The target, a DUF2007 domain-containing protein from Cytophagales: MENWIKIFEDASPVRAEIVKGVLESHGIGAVILDRKESAYKIHGYCEVMVQKENSSIATKIIQDEVTF

The starting binder, a nanobody: EVQLVESGGGLVQPGGSLTLSCAASGFTFSNYVFAWYRQAPGKKRELVAGILTDGGTVYADSVKGRFTISRDNAKNSVYLQMNSLRAEDTAVYYCAAAESSRVGRRDIKDYWGQGTLVTVSS

Structure prediction before any mutation:
Amino acid sequence: MENWIKIFEDASPVRAEIVKGVLESHGIGAVILDRKESAYKIHGYCEVMVQKENSSIATKIIQDEVTF
Amino acid sequence: EVQLVESGGGLVQPGGSLTLSCAASGFTFSNYVFAWYRQAPGKKRELVAGILTDGGTVYADSVKGRFTISRDNAKNSVYLQMNSLRAEDTAVYYCAAAESSRVGRRDIKDYWGQGTLVTVSS
């Protein structure tokens, strides 16, 4: 928790899962936090988290390989 | 109206192959990314494979080297070729679609099919 940073967020769980899958294909562990339980009942809002040490490389992988 | 219709599920022996199809209508197909998900009884639904608008693909570790996702813009269809099937691949398989648009939108909606059952059993 303390070492995790958000590197991607999106309303689509499908798009968030694709980002996670791309990161994991490069050996980078990623976790999705689903925020639909918020007080505003926002459905499908997802955050993709990586460890801080992987933040720079994860950002570059997303920029280079994930086009939405 | 947006529709995703899966087909190709069935009963197959271990080591066998199946091809799943997902016919899409009601939107501009080339503007969407697609994914296959599966859900086994008592389990959470999990991503199996995804395909981007540029053709880039991702796979769950449990299916790498055995499953291949593809898309055919001319037929408005997404496919999942499943080879070397195992009992643990038994699940309902769902096609899902998400709009290709800028990241961080809060109004994007995913679309889902009704599912097609794949049973791997001798």
């Amino acid at each position: 928790m303390e070492n995790w940073i958000k590197i991607f967020e999106d309303a689509s769980p499908v798009r968030a899962e694709i980002v996670k899958g791309v990161l994991e294909s490069h050996g980078i562990g990623a976790v999705i936090l689903d925020r639909k339980e918020s007080a505003y009942k926002i459905h499908g809002y997802c955050e993709v988290m990586v460890q801080k040490e992987n933040s720079s490389i994860a950002t570059k992988i997303i920029q280079d390989e994930v086009t939405f | 109206e947006v529709q995703l219709v899966e087909s190709g599920g069935g009963l197959v022996q271990p080591g066998g192959s199946l091809t799943l199809s997902c016919a899409a209508s009601g939107f501009t197909f080339s503007n969407y990314v697609f994914a296959w998900y599966r859900q086994a009884p008592g389990k959470k639904r999990e991503l199996v494979a995804g395909i981007l608008t540029d053709g880039g693909t991702v796979y769950a570790d449990s299916v790498k080297g055995r499953f291949t996702i593809s898309r055919d813009n001319a037929k408005n269809s997404v496919y999942l070729q499943m080879n070397s099937l195992r009992a643990e691949d038994t699940a309902v398989y769902y096609c899902a679609a998400a709009e290709s648009s800028r990241v961080g939108r809060r109004d994007i909606k995913d679309y889902w099919g009704q599912g097609t059952l794949v049973t791997v059993s001798s």

The site centred on a target helix bearing Val14, Arg15, Glu17, Ile18, Gly21 and Val22, with the terminal Phe68 nearby. The binder's Val33 and Leu52 lay against Ile18 and Phe68, its framework met Val14 and Glu17, and its third complementarity-determining loop, CDR3, hydrogen-bonded around the start of the helix. Residues are numbered sequentially along each chain, not by an antibody scheme.

Nothing here was measured: the structures were computed, and every statement about binding was inferred from them.

## Round 1: positions 99 and 104

Two CDR3 substitutions, glutamate 99 to tyrosine and glycine 104 to threonine, increased predicted affinity over the start and were carried forward. Position 99 kept its backbone hydrogen bond to target Arg15, while 104 lost its bond to target Asp10. The binder's Arg102 traded Arg15 for packing and a backbone bond with target Phe68. This rearrangement may have helped, but neither substitution can be credited alone.

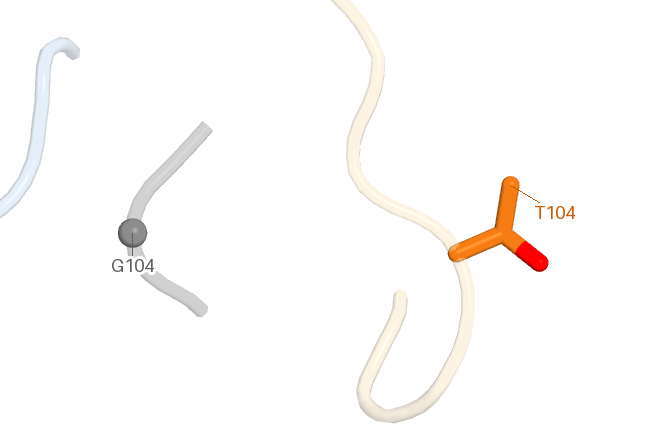
Glycine 104 to threonine, with the old binder laid onto the new pose, old in gray, new in orange and no target residue (blue in other close-ups) near enough to draw. Only one of the repeated predictions is pictured each time, with dashes for its possible hydrogen bonds; some don't hold up in repeat predictions, and the text doesn't count them.

## Round 2: position 110

Changing aspartate 110 to glutamate in CDR3 sharply decreased predicted affinity relative to the running best. Both residues hydrogen-bonded to target Ser12 and the Val14 backbone, and contacts even appeared elsewhere, so the contacts did not explain the drop. Possibly the longer side chain made the same bonds under strain.

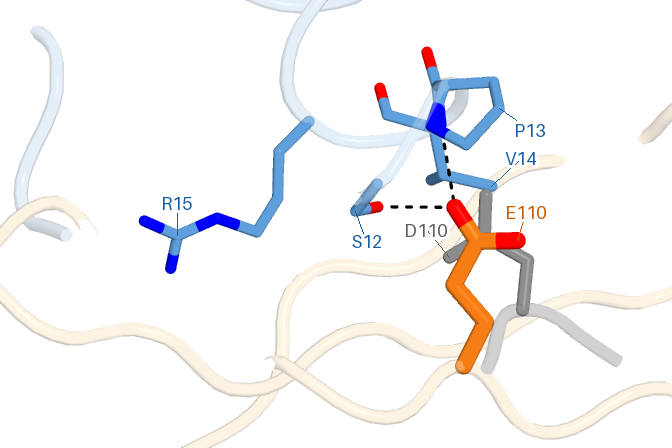
Aspartate 110 to glutamate, beside target Ser12, Pro13, Val14 and Arg15.

## Round 3: position 33

Valine 33 to asparagine, in CDR1, brought a large decrease in predicted affinity. Valine had rested against target Ile18 and Phe68, whereas the variant could not be placed reliably. A polar amide probably suited this greasy patch poorly, as neither target side chain could replace its hydrogen bonds to water.

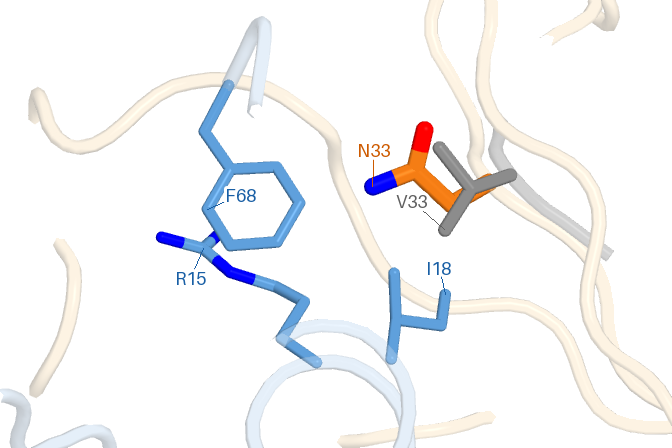
Valine 33 to asparagine, with target Arg15, Ile18 and Phe68.

## Round 4: position 99

Predicted affinity was essentially unchanged by tyrosine 99 to arginine, and tyrosine stayed. Both made the backbone hydrogen bond to target Arg15. A main-chain contact asks little of the side chain, which may be why such different residues fared alike.

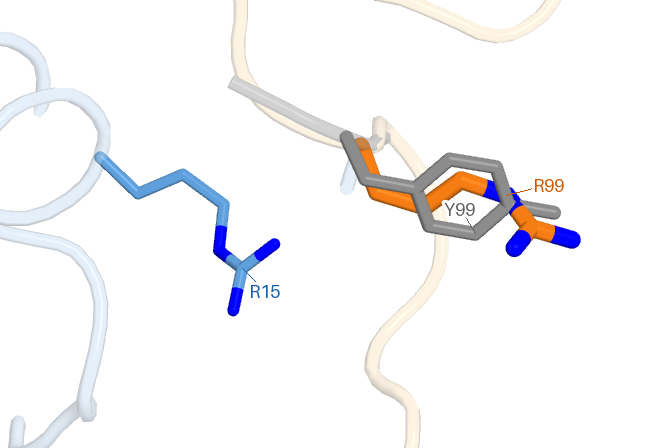
Tyrosine 99 to arginine, next to target Arg15.

## Round 5: positions 34 and 58

Together, phenylalanine 34 to isoleucine in CDR1 and valine 58 to threonine in CDR2 greatly decreased predicted affinity. Position 34 lost a faint contact with target Ile18. Val58 had covered target Gly21 and Val22; Thr58 met Ile18 and Gly21 and hydrogen-bonded to the Gly21 backbone. The binder's Arg102 and Trp112 also lost packing. Either added polarity at 58 or altered internal support at 34 could have been responsible.

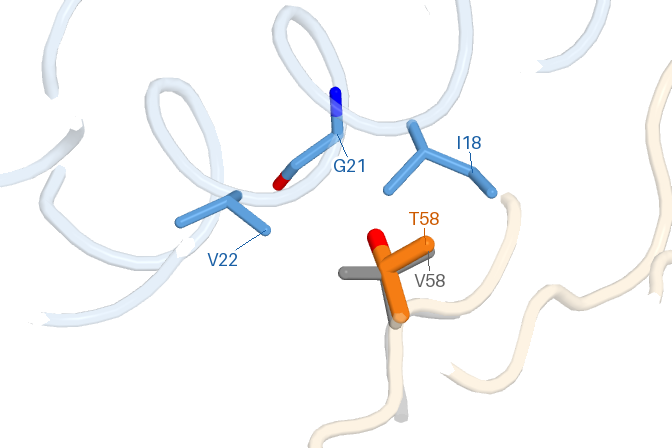
Valine 58 to threonine, with target Ile18, Gly21 and Val22.

## Round 6: positions 103 and 108

Valine 103 to tyrosine with isoleucine 108 to valine left predicted affinity about level, and neither was kept. These CDR3 positions had lacked steady contacts and now only grazed target Arg15 and Ala11, respectively. The binder's Arg102 let go of target Phe68, a loss perhaps offset by new packing elsewhere against target Val66 and Tyr45.

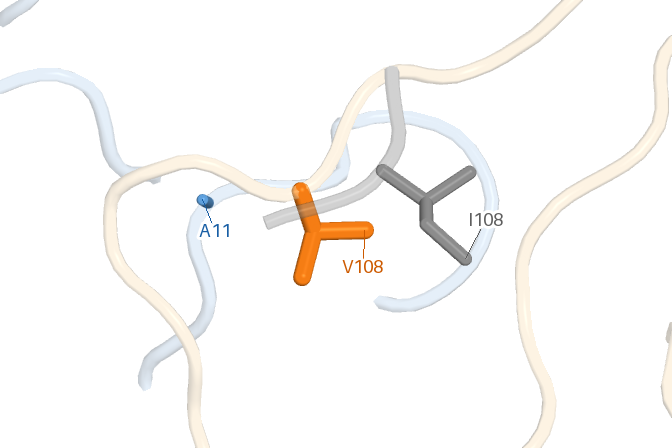
Isoleucine 108 to valine, near target Ala11.

## Round 7: positions 52 and 110

Predicted affinity decreased steeply with leucine 52 to methionine in CDR2 and aspartate 110 to valine in CDR3. Leu52 had touched target Ile18 and Phe68, and Asp110 had bonded to target Ser12 and Val14, but no dependable complex emerged for the variant. Valine's side chain cannot make those hydrogen bonds, a plausible cause, though methionine may have contributed.

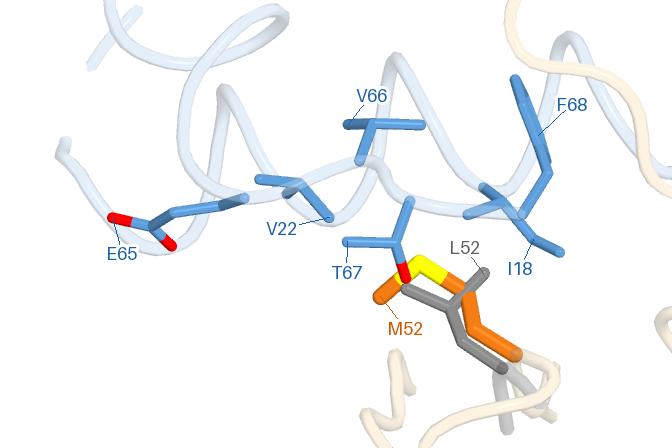
Leucine 52 to methionine, with target Ile18, Val22 and Glu65 through Phe68.

## Round 8: position 100

Serine 100 to leucine, in CDR3, decreased predicted affinity by a wide margin. Serine had only brushed target Thr67 and Phe68, and with leucine the binder's placement became uncertain. A light contact need not mean spare room, and leucine may have been too bulky beside the target's tail.

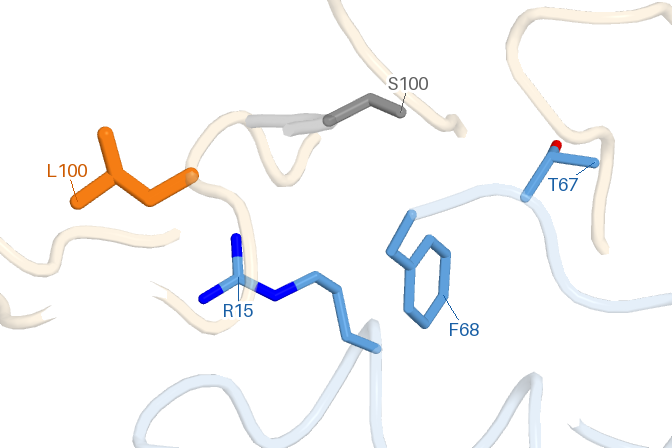
Serine 100 to leucine, laid onto the earlier pose, with target Arg15, Thr67 and Phe68.

## Round 9: position 106

With arginine 106 to glutamine in CDR3, predicted affinity increased, giving a new running best. Neither residue held a steady target contact, so the effect was probably indirect. The binder's Thr53 gained a hydrogen bond to target Thr67, while its Arg102 gained packing against target Phe8 and lost the backbone bond to Phe68.

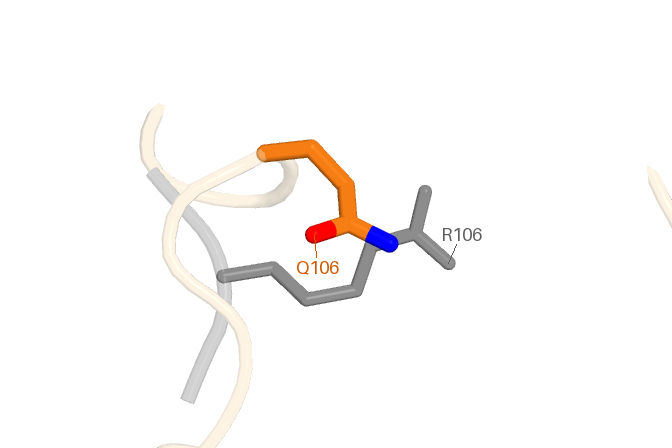
Arginine 106 to glutamine, with no target residue close enough to draw.

## Round 10: position 106

Glutamine 106 to serine made little difference to predicted affinity, so glutamine remained. Serine just reached target His43, and the binder's Arg102 came off target Phe8. The similar results for two neutral residues suggested that removing arginine's charge or length had mattered more than adding glutamine.

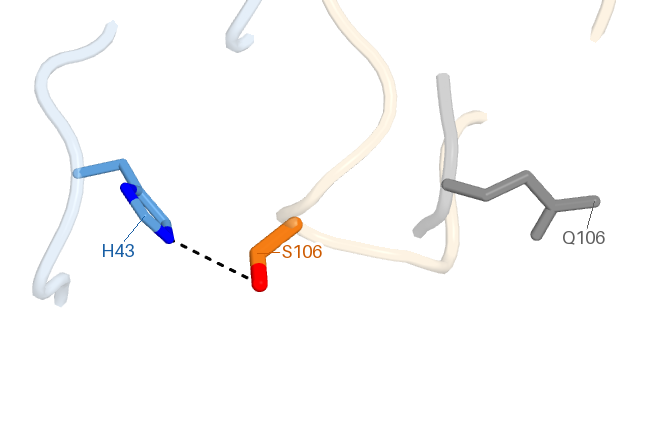
Glutamine 106 to serine near target His43, with the old binder laid onto the new pose.

## Round 11: position 102

A large decrease in predicted affinity followed arginine 102 to isoleucine in CDR3. Arginine had lain against target Phe8, Asp10 and Phe68, whereas isoleucine scarcely touched target Arg15. The binder's Thr53 and Asp54 also lost contact with target Thr67. A short, branched hydrocarbon apparently could not replace a long, charged side chain suited to aromatic and acidic neighbours.

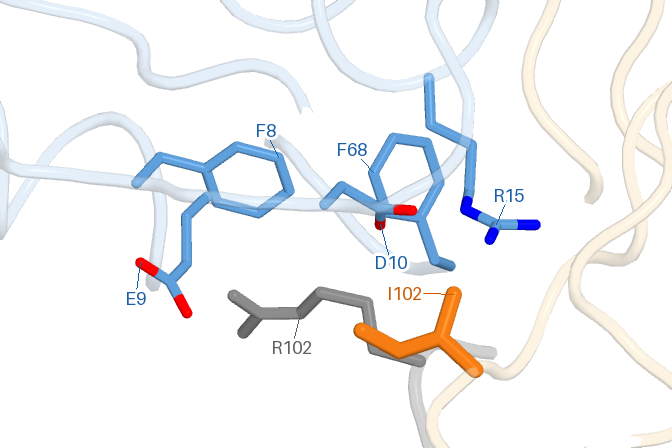
Arginine 102 to isoleucine, with target Phe8, Asp10, Arg15 and Phe68.

## Round 12: positions 96 and 107

Alanine 96 to glutamate and aspartate 107 to serine, both in CDR3, strongly decreased predicted affinity. Ala96 had lightly touched target Val14, Asp107 had no steady partner, and the variant had no trustworthy pose. A larger, charged residue near hydrophobic Val14 seemed the likelier cause, but the two were not tested separately.

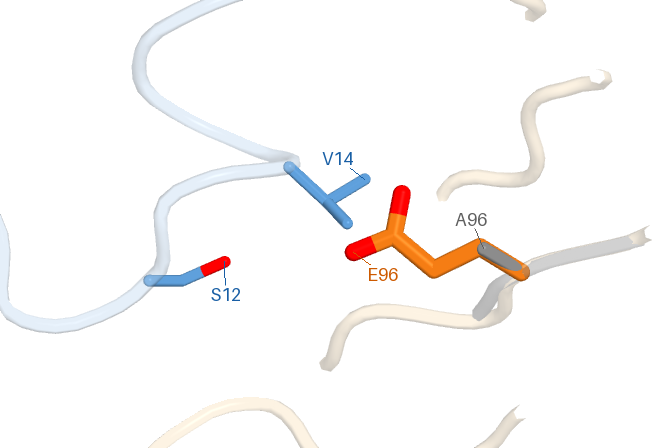
Alanine 96 to glutamate, laid onto the earlier pose, with target Ser12 and Val14.

## Round 13: position 50

Changing glycine 50 to tryptophan in CDR2 decreased predicted affinity drastically. Glycine had sat just within reach of target Ile18, and the variant could not be positioned with confidence. The absence of a side chain may have been what let the helix lie close.

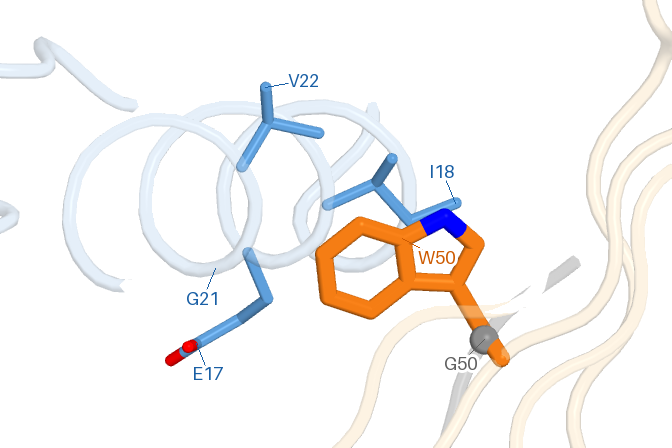
Glycine 50 to tryptophan, with target Glu17, Ile18, Gly21 and Val22.

## Round 14: position 102

Arginine 102 to serine decreased predicted affinity. Serine kept none of arginine's contacts with target Phe8, Asp10 and Phe68, and the bond from binder Thr53 to target Thr67 disappeared again. The penalty was milder than with isoleucine, but both results pointed to a need for arginine's reach or charge.

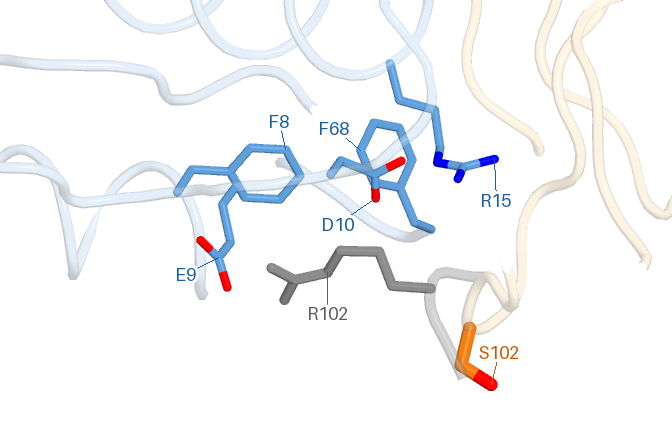
Arginine 102 to serine, with target Phe8, Asp10, Arg15 and Phe68.

## Round 15: positions 52 and 99

Pairing leucine 52 to isoleucine with tyrosine 99 to tryptophan led to a decrease in predicted affinity. Position 52 still met target Ile18 and Phe68, and 99 kept its backbone bond to target Arg15. The unchanged contacts offered no explanation and did not single out either substitution.

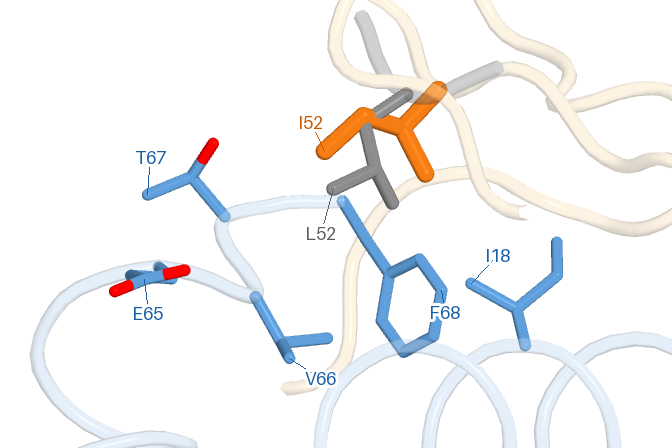
Leucine 52 to isoleucine, with target Ile18 and Glu65 through Phe68.

## Round 16: positions 50 and 108

Glycine 50 to lysine plus isoleucine 108 to asparagine sharply decreased predicted affinity. Gly50 had skimmed target Ile18, Ile108 had no lasting contact, and the new complex was too uncertain to interpret. Crowding at 50 would fit the tryptophan result, although asparagine could have shared the blame.

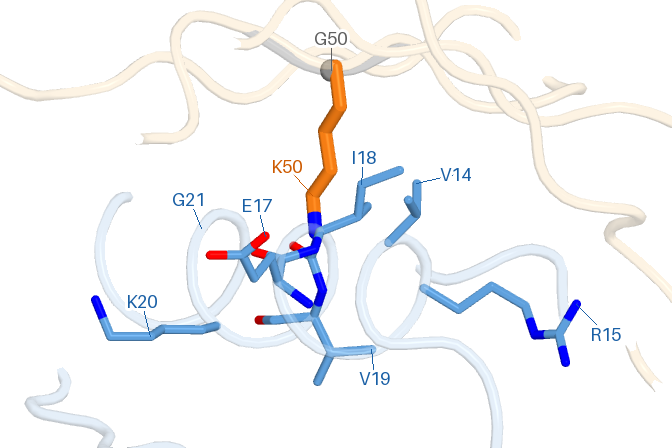
Glycine 50 to lysine, laid onto the earlier pose, with target residues including Val14, Glu17 and Ile18.

## Round 17: position 35

Predicted affinity decreased with alanine 35 to valine in CDR1. Alanine had hardly touched target Val14, while valine pressed against both Val14 and Ile18. However, the binder's Tyr37 lost its Val14 packing and its hydrogen bond to target Glu17, and Thr53 lost its bond to target Thr67. The added bulk seemed to displace more useful contacts than it made.

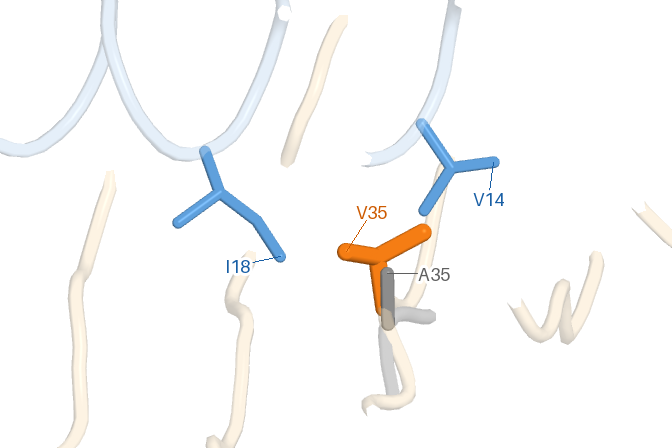
Alanine 35 to valine, beside target Val14 and Ile18.

## Round 18: position 56

Glycine 56 to leucine, in CDR2, increased predicted affinity and joined the running best. Glycine had made no steady contact, but leucine lay against target Glu65, plausibly along the hydrocarbon part of its side chain. The binder's Ser100 and Arg102 gained hydrogen bonds to target Thr67 and the Gln63 backbone, respectively, and its Leu52 moved from Phe68 to Val66. A better fit to the target's C-terminal stretch may have outweighed packing lost at Phe8 and Thr67.

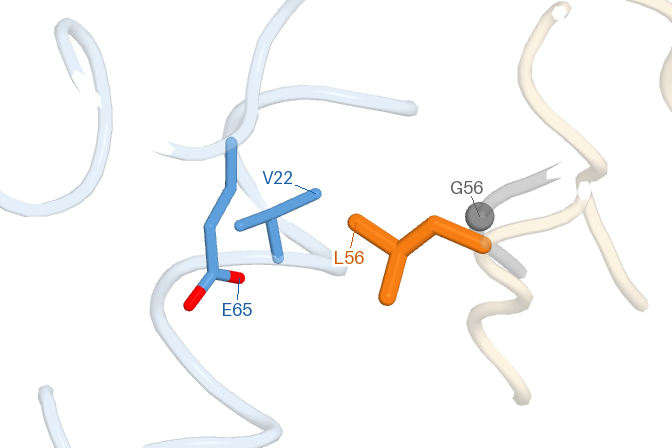
Glycine 56 to leucine, with target Val22 and Glu65.

## Round 19: positions 53 and 98

Threonine 53 to asparagine in CDR2 and alanine 98 to valine in CDR3 together decreased predicted affinity. Asn53 kept the hydrogen bond to target Thr67 and added packing there, while Val98, like alanine, met target Val14 and Arg15. Yet the binder's Val33 and Leu52 both came off target Ile18, and its Ser100 lost a bond to Thr67. Either larger residue might have nudged the binder out of place.

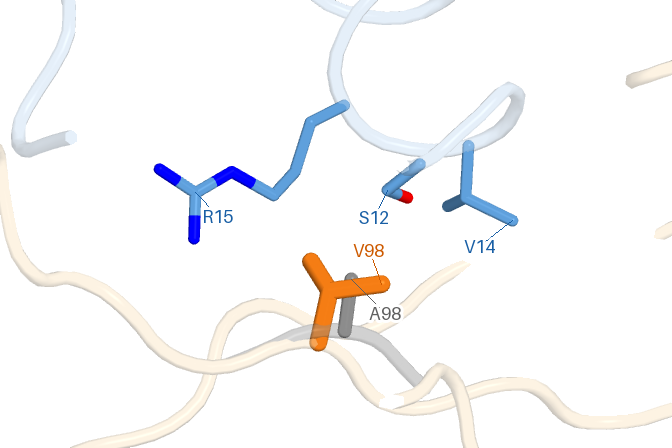
Alanine 98 to valine, with target Ser12, Val14 and Arg15.

## The overall best

The best design in the series came from round 18: EVQLVESGGGLVQPGGSLTLSCAASGFTFSNYVFAWYRQAPGKKRELVAGILTDGLTVYADSVKGRFTISRDNAKNSVYLQMNSLRAEDTAVYYCAAAYSSRVTRQDIKDYWGQGTLVTVSS

It carried glycine 56 to leucine, glutamate 99 to tyrosine, glycine 104 to threonine and arginine 106 to glutamine. Its predicted affinity was far above that of the start, and its interface was modelled with confidence.

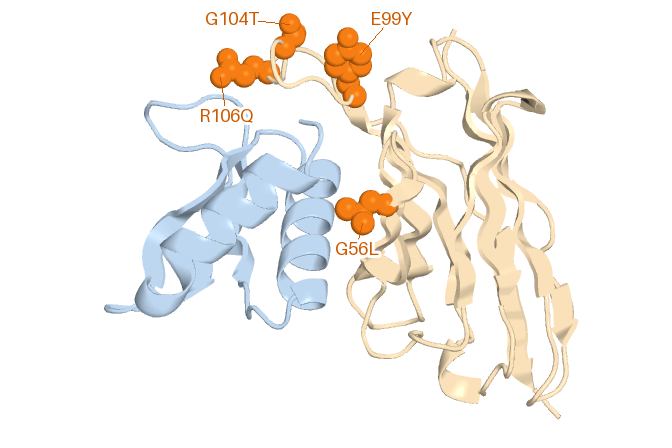
The whole final complex, with the target pale blue, the binder pale orange and side chains that differ from the start as orange spheres.

## What the predictions favored

The predictions favored a hydrophobic cover for the target helix: binder Val33 and Leu52 on Ile18, Val58 on Gly21 and Val22, and Tyr37, Ala98 and Trp112 around Val14. Polar anchors accompanied it, with binder Tyr37 bonding to target Glu17 and a short carboxylate, binder Asp110, bonding to target Ser12 and the Val14 backbone.

Along the target's C-terminal stretch, from Gln63 to Phe68, the favored binder offered leucine at 56, small hydroxyl-bearing residues at 53 and 100, and a long arginine at 102. Position 99 accepted tyrosine or arginine, and 106 did best with a neutral polar residue.

The predictions argued against bulk at binder positions 35, 50 and 100, a polar amide at 33, a shorter residue at 102 and even a conservative lengthening at 110. Less certainly, since the evidence came from paired substitutions, they also discouraged charge at 96, polarity at 58 and extra bulk at 98.